Designing a helical minibinder against a gammaproteobacterial orphan protein

The site on this putative orphan protein from Gammaproteobacteria posed a problem of mixed chemistry. Its helices, strands and loops presented hydrophobic side chains interspersed with hydroxyls, amides and charges, so a binder had to cover nonpolar surface without stranding polar groups.

Target sequence: MKKSLLSAAMLAVLMTGCASQNTAPVQPTTNNDSSAQLPAWVMSPASANGYAASNCVTATGNFSVDRNHAVSLSRNTLAQNMQTKASVLEKTYQKMDSAAGNTSTGTSFEQAAKQVASVSLQKSQVEQIAVVKIAGVDQVCALVTMPKVETEKVFNVLANAAGPIDPTDKEALYKEFMSQKTAKELEKQAEALSAEMPAAPAKPAVPAQA

Starting binder sequence: GSLFDFLKKLGGDDFKNFFDEQEKYLARKADELFDRNEKDYYRNQQKYQRAFQFLQLIFQLYQFLQEQRAQ

The two are predicted to dock like this:
């Protein structure tokens, strides 16, 4: 293959996880050193097409490999976030069960919830790719979305498994489930990540709390 | 909660410093990928992804809190 040297370099880059050449084929970010000019979806994923997630990988000099890797990680993030949504929904149904007496949300909900990650991985779609610089490190980032219809199907499967409830309550749960972000979900995700990464938070240079 | 409570008390400059420190942590995790192309590569990719997710979440949570303060 006339491109066998490039193919060998691509394989070496893939296996090592770093660029085999110093210069990526894509230039470091399109801006002049304005790291504040990240696409908004890098730090705050959002899409009119549905529930969004994003992730980044270090640029290795092979854009196709880096792009596919960023996409894979972004799909995993989306699946994790959908599991968090399912967990929040389960807890809300449990609270309503306590207030209204007993309902059967256990086994059927758990079985339906096992499918959430798989469906989310399968139905997610790549929406955006960007090459950016974060803290001096070149990154390839991907935005993936789960189409609204697929997220709605997931909600309906979970809600049906949890059993019938007042339609007004179901509508409120639906709107919350379809939301890109809620404080409950963000707090839960942040606390879980903090517990898993005790070295991650540097001691902030924070003045005394007001 | 305690992260949520911590972020509630930060002014903009203090949050920028906190965010910058988390970016530096992310950069260190990216550098570790270059040093670890062994059978631990998948675990190191998960650590990088978790650091990036944390950065995203603190950014979004702080934006939410700033929207509440602007009322």
């Amino acid at each position: 293959m006339k491109k066998s040297l490039l193919s060998a370099a691509m394989l070496a880059v893939l296996m090592t996880g770093c660029a085999s050449q110093n210069t990526a084929p894509v230039q470091p970010t399109t801006n002049n050193d304005s790291s504040a000019q990240l696409p908004a979806w890098v730090m705050s994923p959002a899409s009119a097409n549905g529930y969004a997630a994003s992730n980044c990988v270090t640029a290795t000099g092979n854009f196709s490999v880096d792009r596919n890797h960023a996409v894979s990680l972004s799909r995993n993030t989306l699946a994790q976030n959908m599991q968090t949504k399912a967990s929040v929904l389960e807890k809300t149904y449990q609270k309503m069960d306590s207030a209204a007496g007993n309902t059967s949300t256990g086994t059927s909900f758990e079985q339906a919830a096992k499918q959430v990650a798989s469906v989310s991985l399968q139905k997610s779609q790549v929406e955006q790719i960007a090459v950016v610089k974060i803290a001096g490190v070149d990154q390839v980032c991907a935005l993936v979305t789960m189409p609204k219809v697929e997220t709605e199907k997931v909600f309906n499967v979970l809600a049906n498994a949890a059993g019938p409830i007042d339609p007004t309550d179901k509508e409120a749960l639906y709107k919350e489930f379809m939301s890109q972000k809620t404080a409950k979900e963000l707090e839960k995700q942040a606390e879980a990540l903090s517990a898993e990464m005790p070295a991650a938070p540097a001691k902030p240079a924070v003045p005394a709390q007001a | 909660g305690s992260l949520f409570d911590f972020l509630k008390k930060l002014g903009g400059d203090d949050f920028k410093n906190f965010f910058d420190e988390q970016e530096k942590y992310l950069a260190r995790k990216a550098d570790e990928l270059f040093d670890r192309n062994e059978k631990d590569y998948y675990r190191n990719q998960q650590k990088y992804q978790r650091a990036f997710q944390f950065l995203q979440l603190i950014f979004q949570l702080y934006q939410f809190l700033q929207e509440q303060r602007a009322q």

All structures and outcomes here were computed; none was measured. The 71-residue starting binder made most of its contacts through helix 3, with others from helices 1 and 2. Each step applied substitutions to the best binder so far, the incumbent, and was compared with it.

1. Y48→F/R50→K lowered predicted affinity. In helix 3, Y48 had rested on target T58 and hydrogen-bonded to target Q139, whereas phenylalanine, lacking the hydroxyl, only packed against Q139. Lysine preserved the salt bridge to target E196 but lost arginine's contact with target M197. The pose shifted, and either substitution could have been responsible.

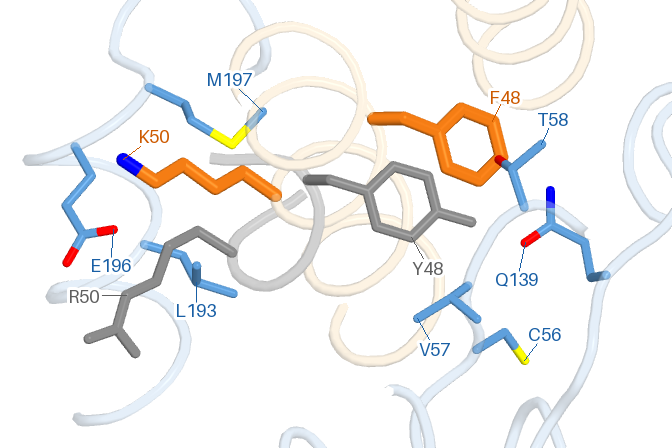
Y48→F/R50→K near target T58, Q139, E196 and M197, with old side chains gray, new ones orange and target residues blue. Throughout, dashed lines are the polar contacts of just the one model drawn; the discussion ignores those that don't recur across predictions.

2. Q22→V/Q63→L brought a large predicted loss. Q22 in helix 2 had grazed target P201 and A202, and valine made no lasting contact. Q63 in helix 3 had brushed target S44 and K181, and leucine brushed only S44. The binder moved, but such marginal contacts hardly explained the size of the loss.

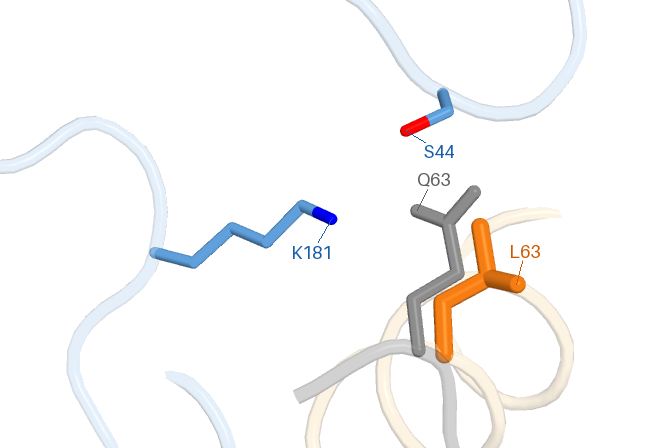
Q63→L beside target S44 and K181.

3. F18→Y/A30→S/D31→R, all in helix 2, raised predicted affinity and became the incumbent. F18 had only skimmed target A202, but tyrosine packed against target P204. Position 30 exchanged packing on target V137 for a hydrogen bond to target T58, a natural pairing of small hydroxyl side chains. Neither aspartate nor arginine at 31 held a steady contact. With the pose also shifting, the credit belonged to the set.

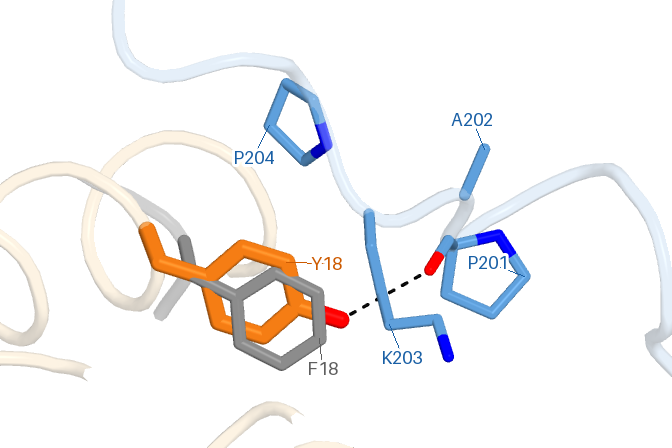
F18→Y beside target P201, A202, K203 and P204.

4. F52→M/F54→V underperformed badly in silico, leaving no reliable model of the complex. In helix 3, F52 had lain against target V42, M43, N55 and C56, and F54 against target L193 and P201. Flexible methionine and short valine probably could not replace the broad, rigid faces of these rings, although their separate costs were unknown.

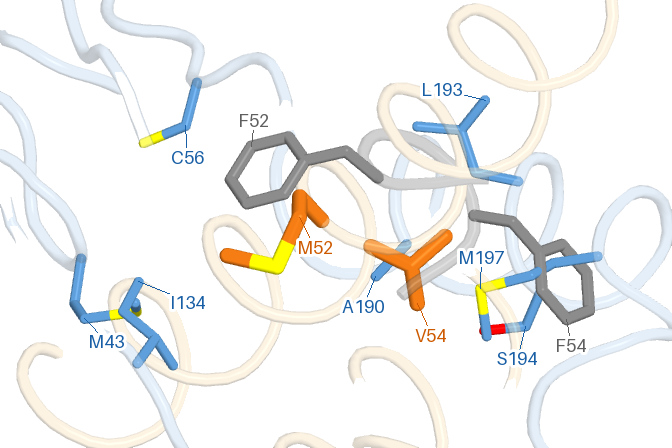
F52→M/F54→V with target M43, C56, L193 and M197 among the surrounding residues.

5. With Q22→A/Y48→R, predicted affinity fell. Alanine retained only a trace of Q22's packing on target P201. Y48 had been packing on target V57 and hydrogen-bonding to target Q139, while arginine merely grazed target T58 in a shifted pose. A flexible, charged side chain seemed a poor replacement for a ring on this strand surface.

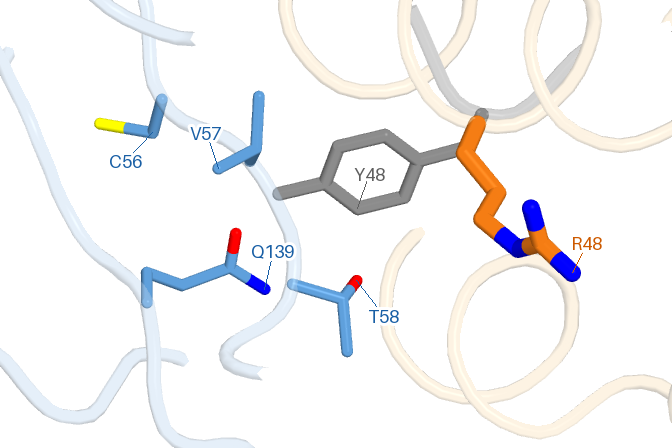
Y48→R near target C56, V57, T58 and Q139.

6. A27→R/Q56→L/F59→R was computed to be strongly unfavorable, and the binder could not be placed with confidence. In helix 3, Q56 had hydrogen-bonded to the backbone of target V42 and S54 and to the S54 side chain, which leucine cannot do. Arginine replaced both the F59 ring on target M43 and S44 and the small A27, in helix 2, near target A135 and V137. Any of these changes could have been damaging.

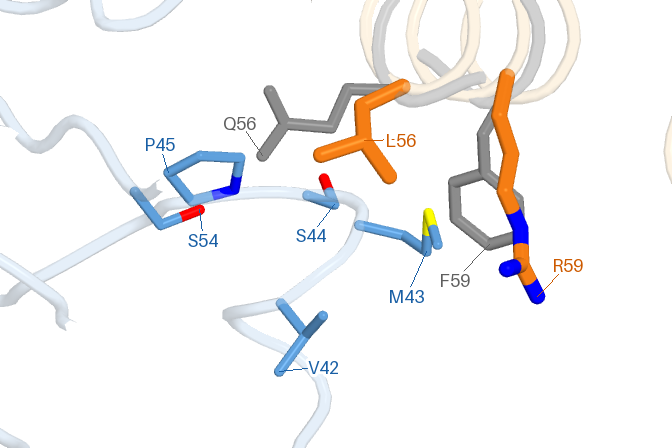
Q56→L/F59→R, laid onto the earlier design's pose, near target V42, M43, S44 and S54.

7. F34→L/Y48→F gave a predicted gain and was carried forward. At position 34 in helix 2, leucine kept the contact with target T58 and added target T60. F48 gave up tyrosine's hydrogen bond to target Q139 but packed across target C56, V57 and Q139. As the pose adjusted, binder L26 and A27 settled against target I134 and A135. Y48→F had also been part of the loss in step 1, so its value may have depended on its partner or on the revised helix 2.

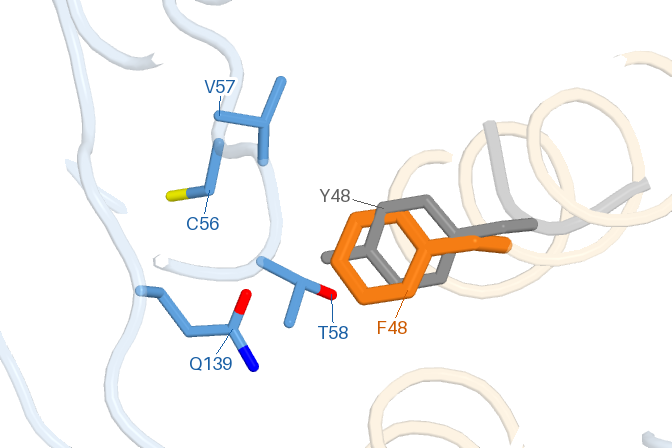
Y48→F beside target C56, V57, T58 and Q139.

8. Predicted affinity was much lower for Q22→E/L57→Y/F64→Y. Position 22 still had no steady contact. In helix 3, Y57 kept leucine's packing on target Q189, A190 and L193 and added a hydrogen bond to target N81, while Y64 kept target A183 but lost L186. The pose shifted, and binder L26, A27 and S30 lost packing on target I134, A135 and T58. The new hydrogen bond apparently could not offset this looser fit.

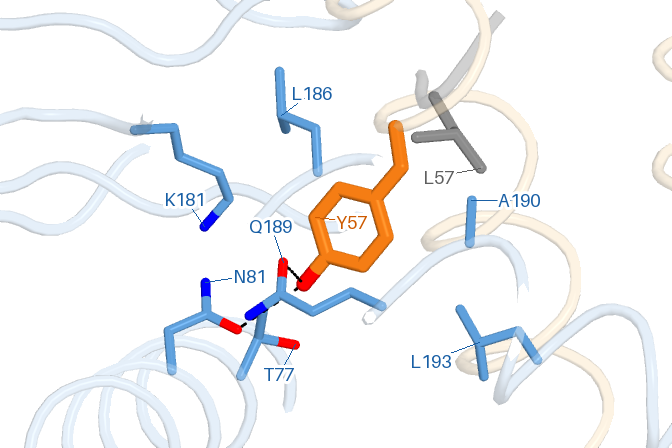
L57→Y among target N81, Q189, A190 and L193.

9. Y18→D/L33→F/Q60→M produced a steep predicted loss, with no trustworthy pose. Y18 had packed on target K203, L33 in helix 2 had just reached target T58, and Q60 in helix 3 had rested on target S44. Losing the ring at 18 or the amide beside the serine might have mattered, as might added bulk at 33.

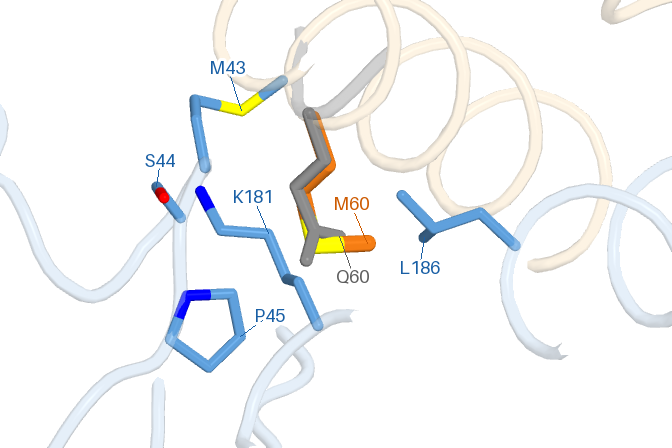
Q60→M near target M43, S44, K181 and L186.

10. Q22→I/Q63→L underperformed the incumbent in silico. Neither residue at 22 engaged the target steadily. Q63, however, now hydrogen-bonded to target S44 and K181, and leucine, with no polar group to offer, only brushed S44. Binder L26 and A27 also lost their packing. The missing amide was a plausible cause, but here, as in step 2, position 22 changed too.

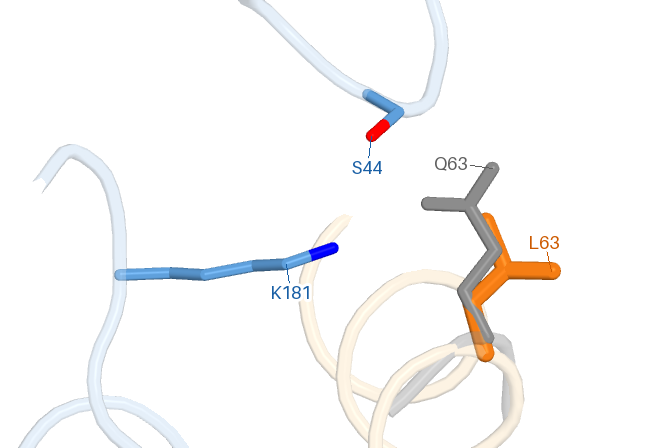
Q63→L near target S44 and K181.

11. For Y41→A/F48→N, predicted affinity fell sharply and no dependable complex emerged. Y41 in helix 3 had made only glancing contact with target H69, whereas F48 had covered target C56, V57 and Q139. Replacing that ring with a small amide was the likelier cause, though Y41 might also have supported the binder's fold.

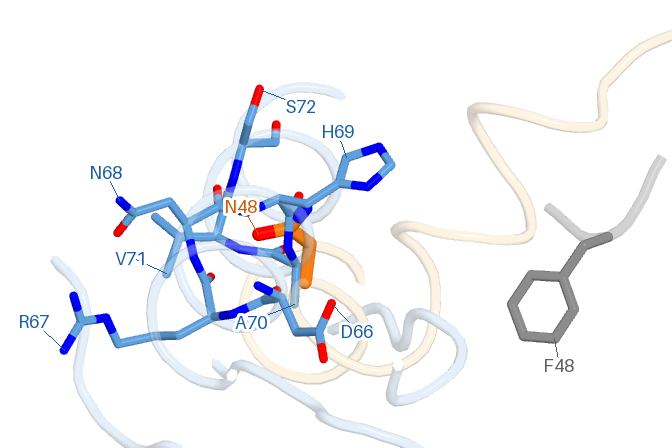
F48→N, laid onto the earlier design's pose, with target residues D66 through S72.

12. L34→I/Q45→L was computed to be highly unfavorable, leaving the binding mode unresolved. L34 had packed on target T58 and T60, and Q45 in helix 3 on target H69. Isoleucine branches closer to the backbone and suits a helix less well, while leucine at 45 removed a polar group beside the histidine. Either might have disturbed the fit.

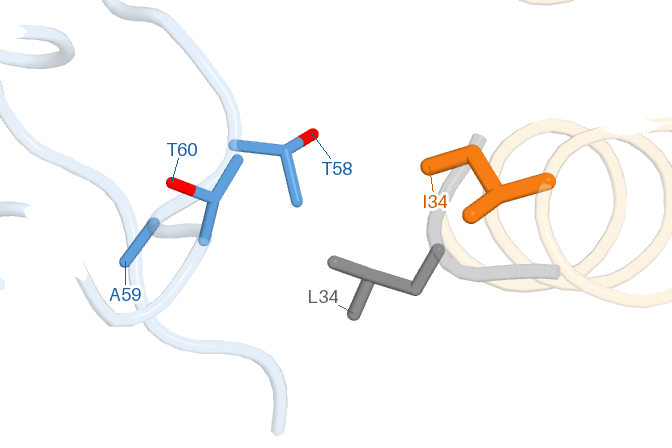
L34→I, laid onto the earlier design's pose, beside target T58, A59 and T60.

13. Y18→W/E23→R/F59→P led to a large predicted loss and no credible pose. Tryptophan enlarged the ring that had met target K203, and arginine reversed the charge of E23, which had lain against target S35 and I134 from helix 2. Proline was an obvious suspect, since it removed F59's packing on target M43 and S44 and would interrupt the backbone hydrogen bonding of helix 3.

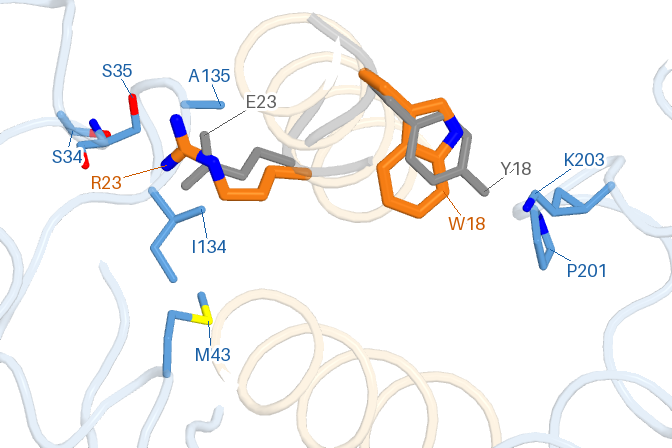
E23→R/Y18→W, laid onto the earlier design's pose, near target S35, I134, P201 and K203.

14. Predicted affinity was lower with A27→I/S30→M. Isoleucine kept alanine's contact with target A135 but lost V137. Methionine packed on target I134 and V137 but forfeited serine's hydrogen bonds to target T58 and Q139. The pose shifted, and binder E23 and L26 came off target I134, suggesting that this face of helix 2 fitted best with small side chains.

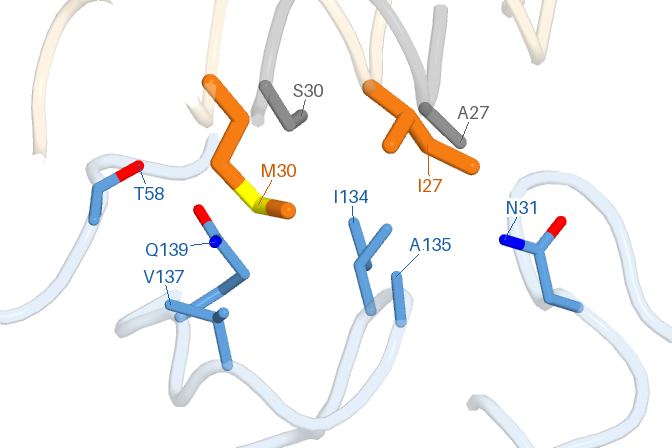
S30→M/A27→I near target T58, I134, A135, V137 and Q139.

15. F48→L/F54→Q was computed to be unfavorable. Leucine only grazed target T58, where the ring had spanned target C56, V57 and Q139. Glutamine at 54 still reached target L193 and M197 but no longer P201. In the altered pose, binder Q49 also lost its hydrogen bond to the backbone of target C56. The result again pointed to a preference for rings, without separating the two positions.

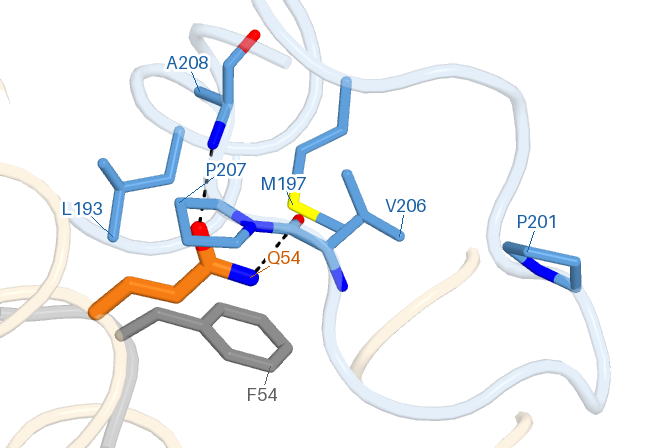
F54→Q near target L193, M197 and P201.

16. F4→H/A27→V underperformed in silico. Histidine in helix 1 packed on target E187, which phenylalanine had scarcely reached. Valine, like isoleucine in step 14, kept target A135 but lost V137, and binder S30, L34 and F48 each shed some packing. A branched side chain at 27 may have kept helix 2 from seating closely, although it was never tested alone.

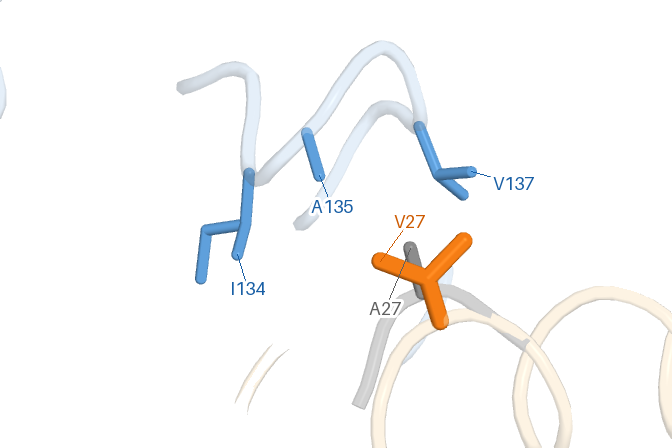
A27→V beside target I134, A135 and V137.

The best design overall came from step 7 and carried F18→Y/A30→S/D31→R/F34→L/Y48→F. Its predicted affinity was far higher than that of the starting binder, and its interface was modelled with confidence.

Final binder sequence: GSLFDFLKKLGGDDFKNYFDEQEKYLARKSRELLDRNEKDYYRNQQKFQRAFQFLQLIFQLYQFLQEQRAQ

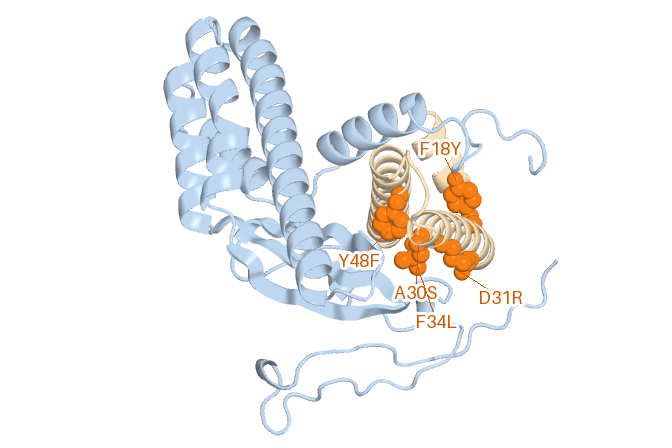
The final complex, with the target pale blue, the binder pale orange and side chains that differ from the start as orange spheres.

The predictions favored a binder whose helix 3 supplied a broad nonpolar surface: F48 on the target strand at C56 and V57, F52 at target V42 and C56, F54 at target L193 and M197, and F59 at target M43. Binder L57, L61 and F64 extended this along the target helix bearing A183, L186 and A190. Polar side chains belonged where they had partners, with binder Q49 at target N55 and C56, Q56 at target V42 and S54, Q63 at target S44 and K181, and R50 at target E196.

On helix 2, the predictions favored a close fit, with alanine at 27 against target A135 and V137, serine at 30 bonding to target T58 and Q139, and leucine at 34 over target T58 and T60. They argued against bulk at 27 and 30, non-aromatic replacements for the central rings, hydrophobic replacements for the hydrogen-bonding glutamines, and proline within helix 3. Because substitutions always came in groups, these preferences remained inferences about individual positions.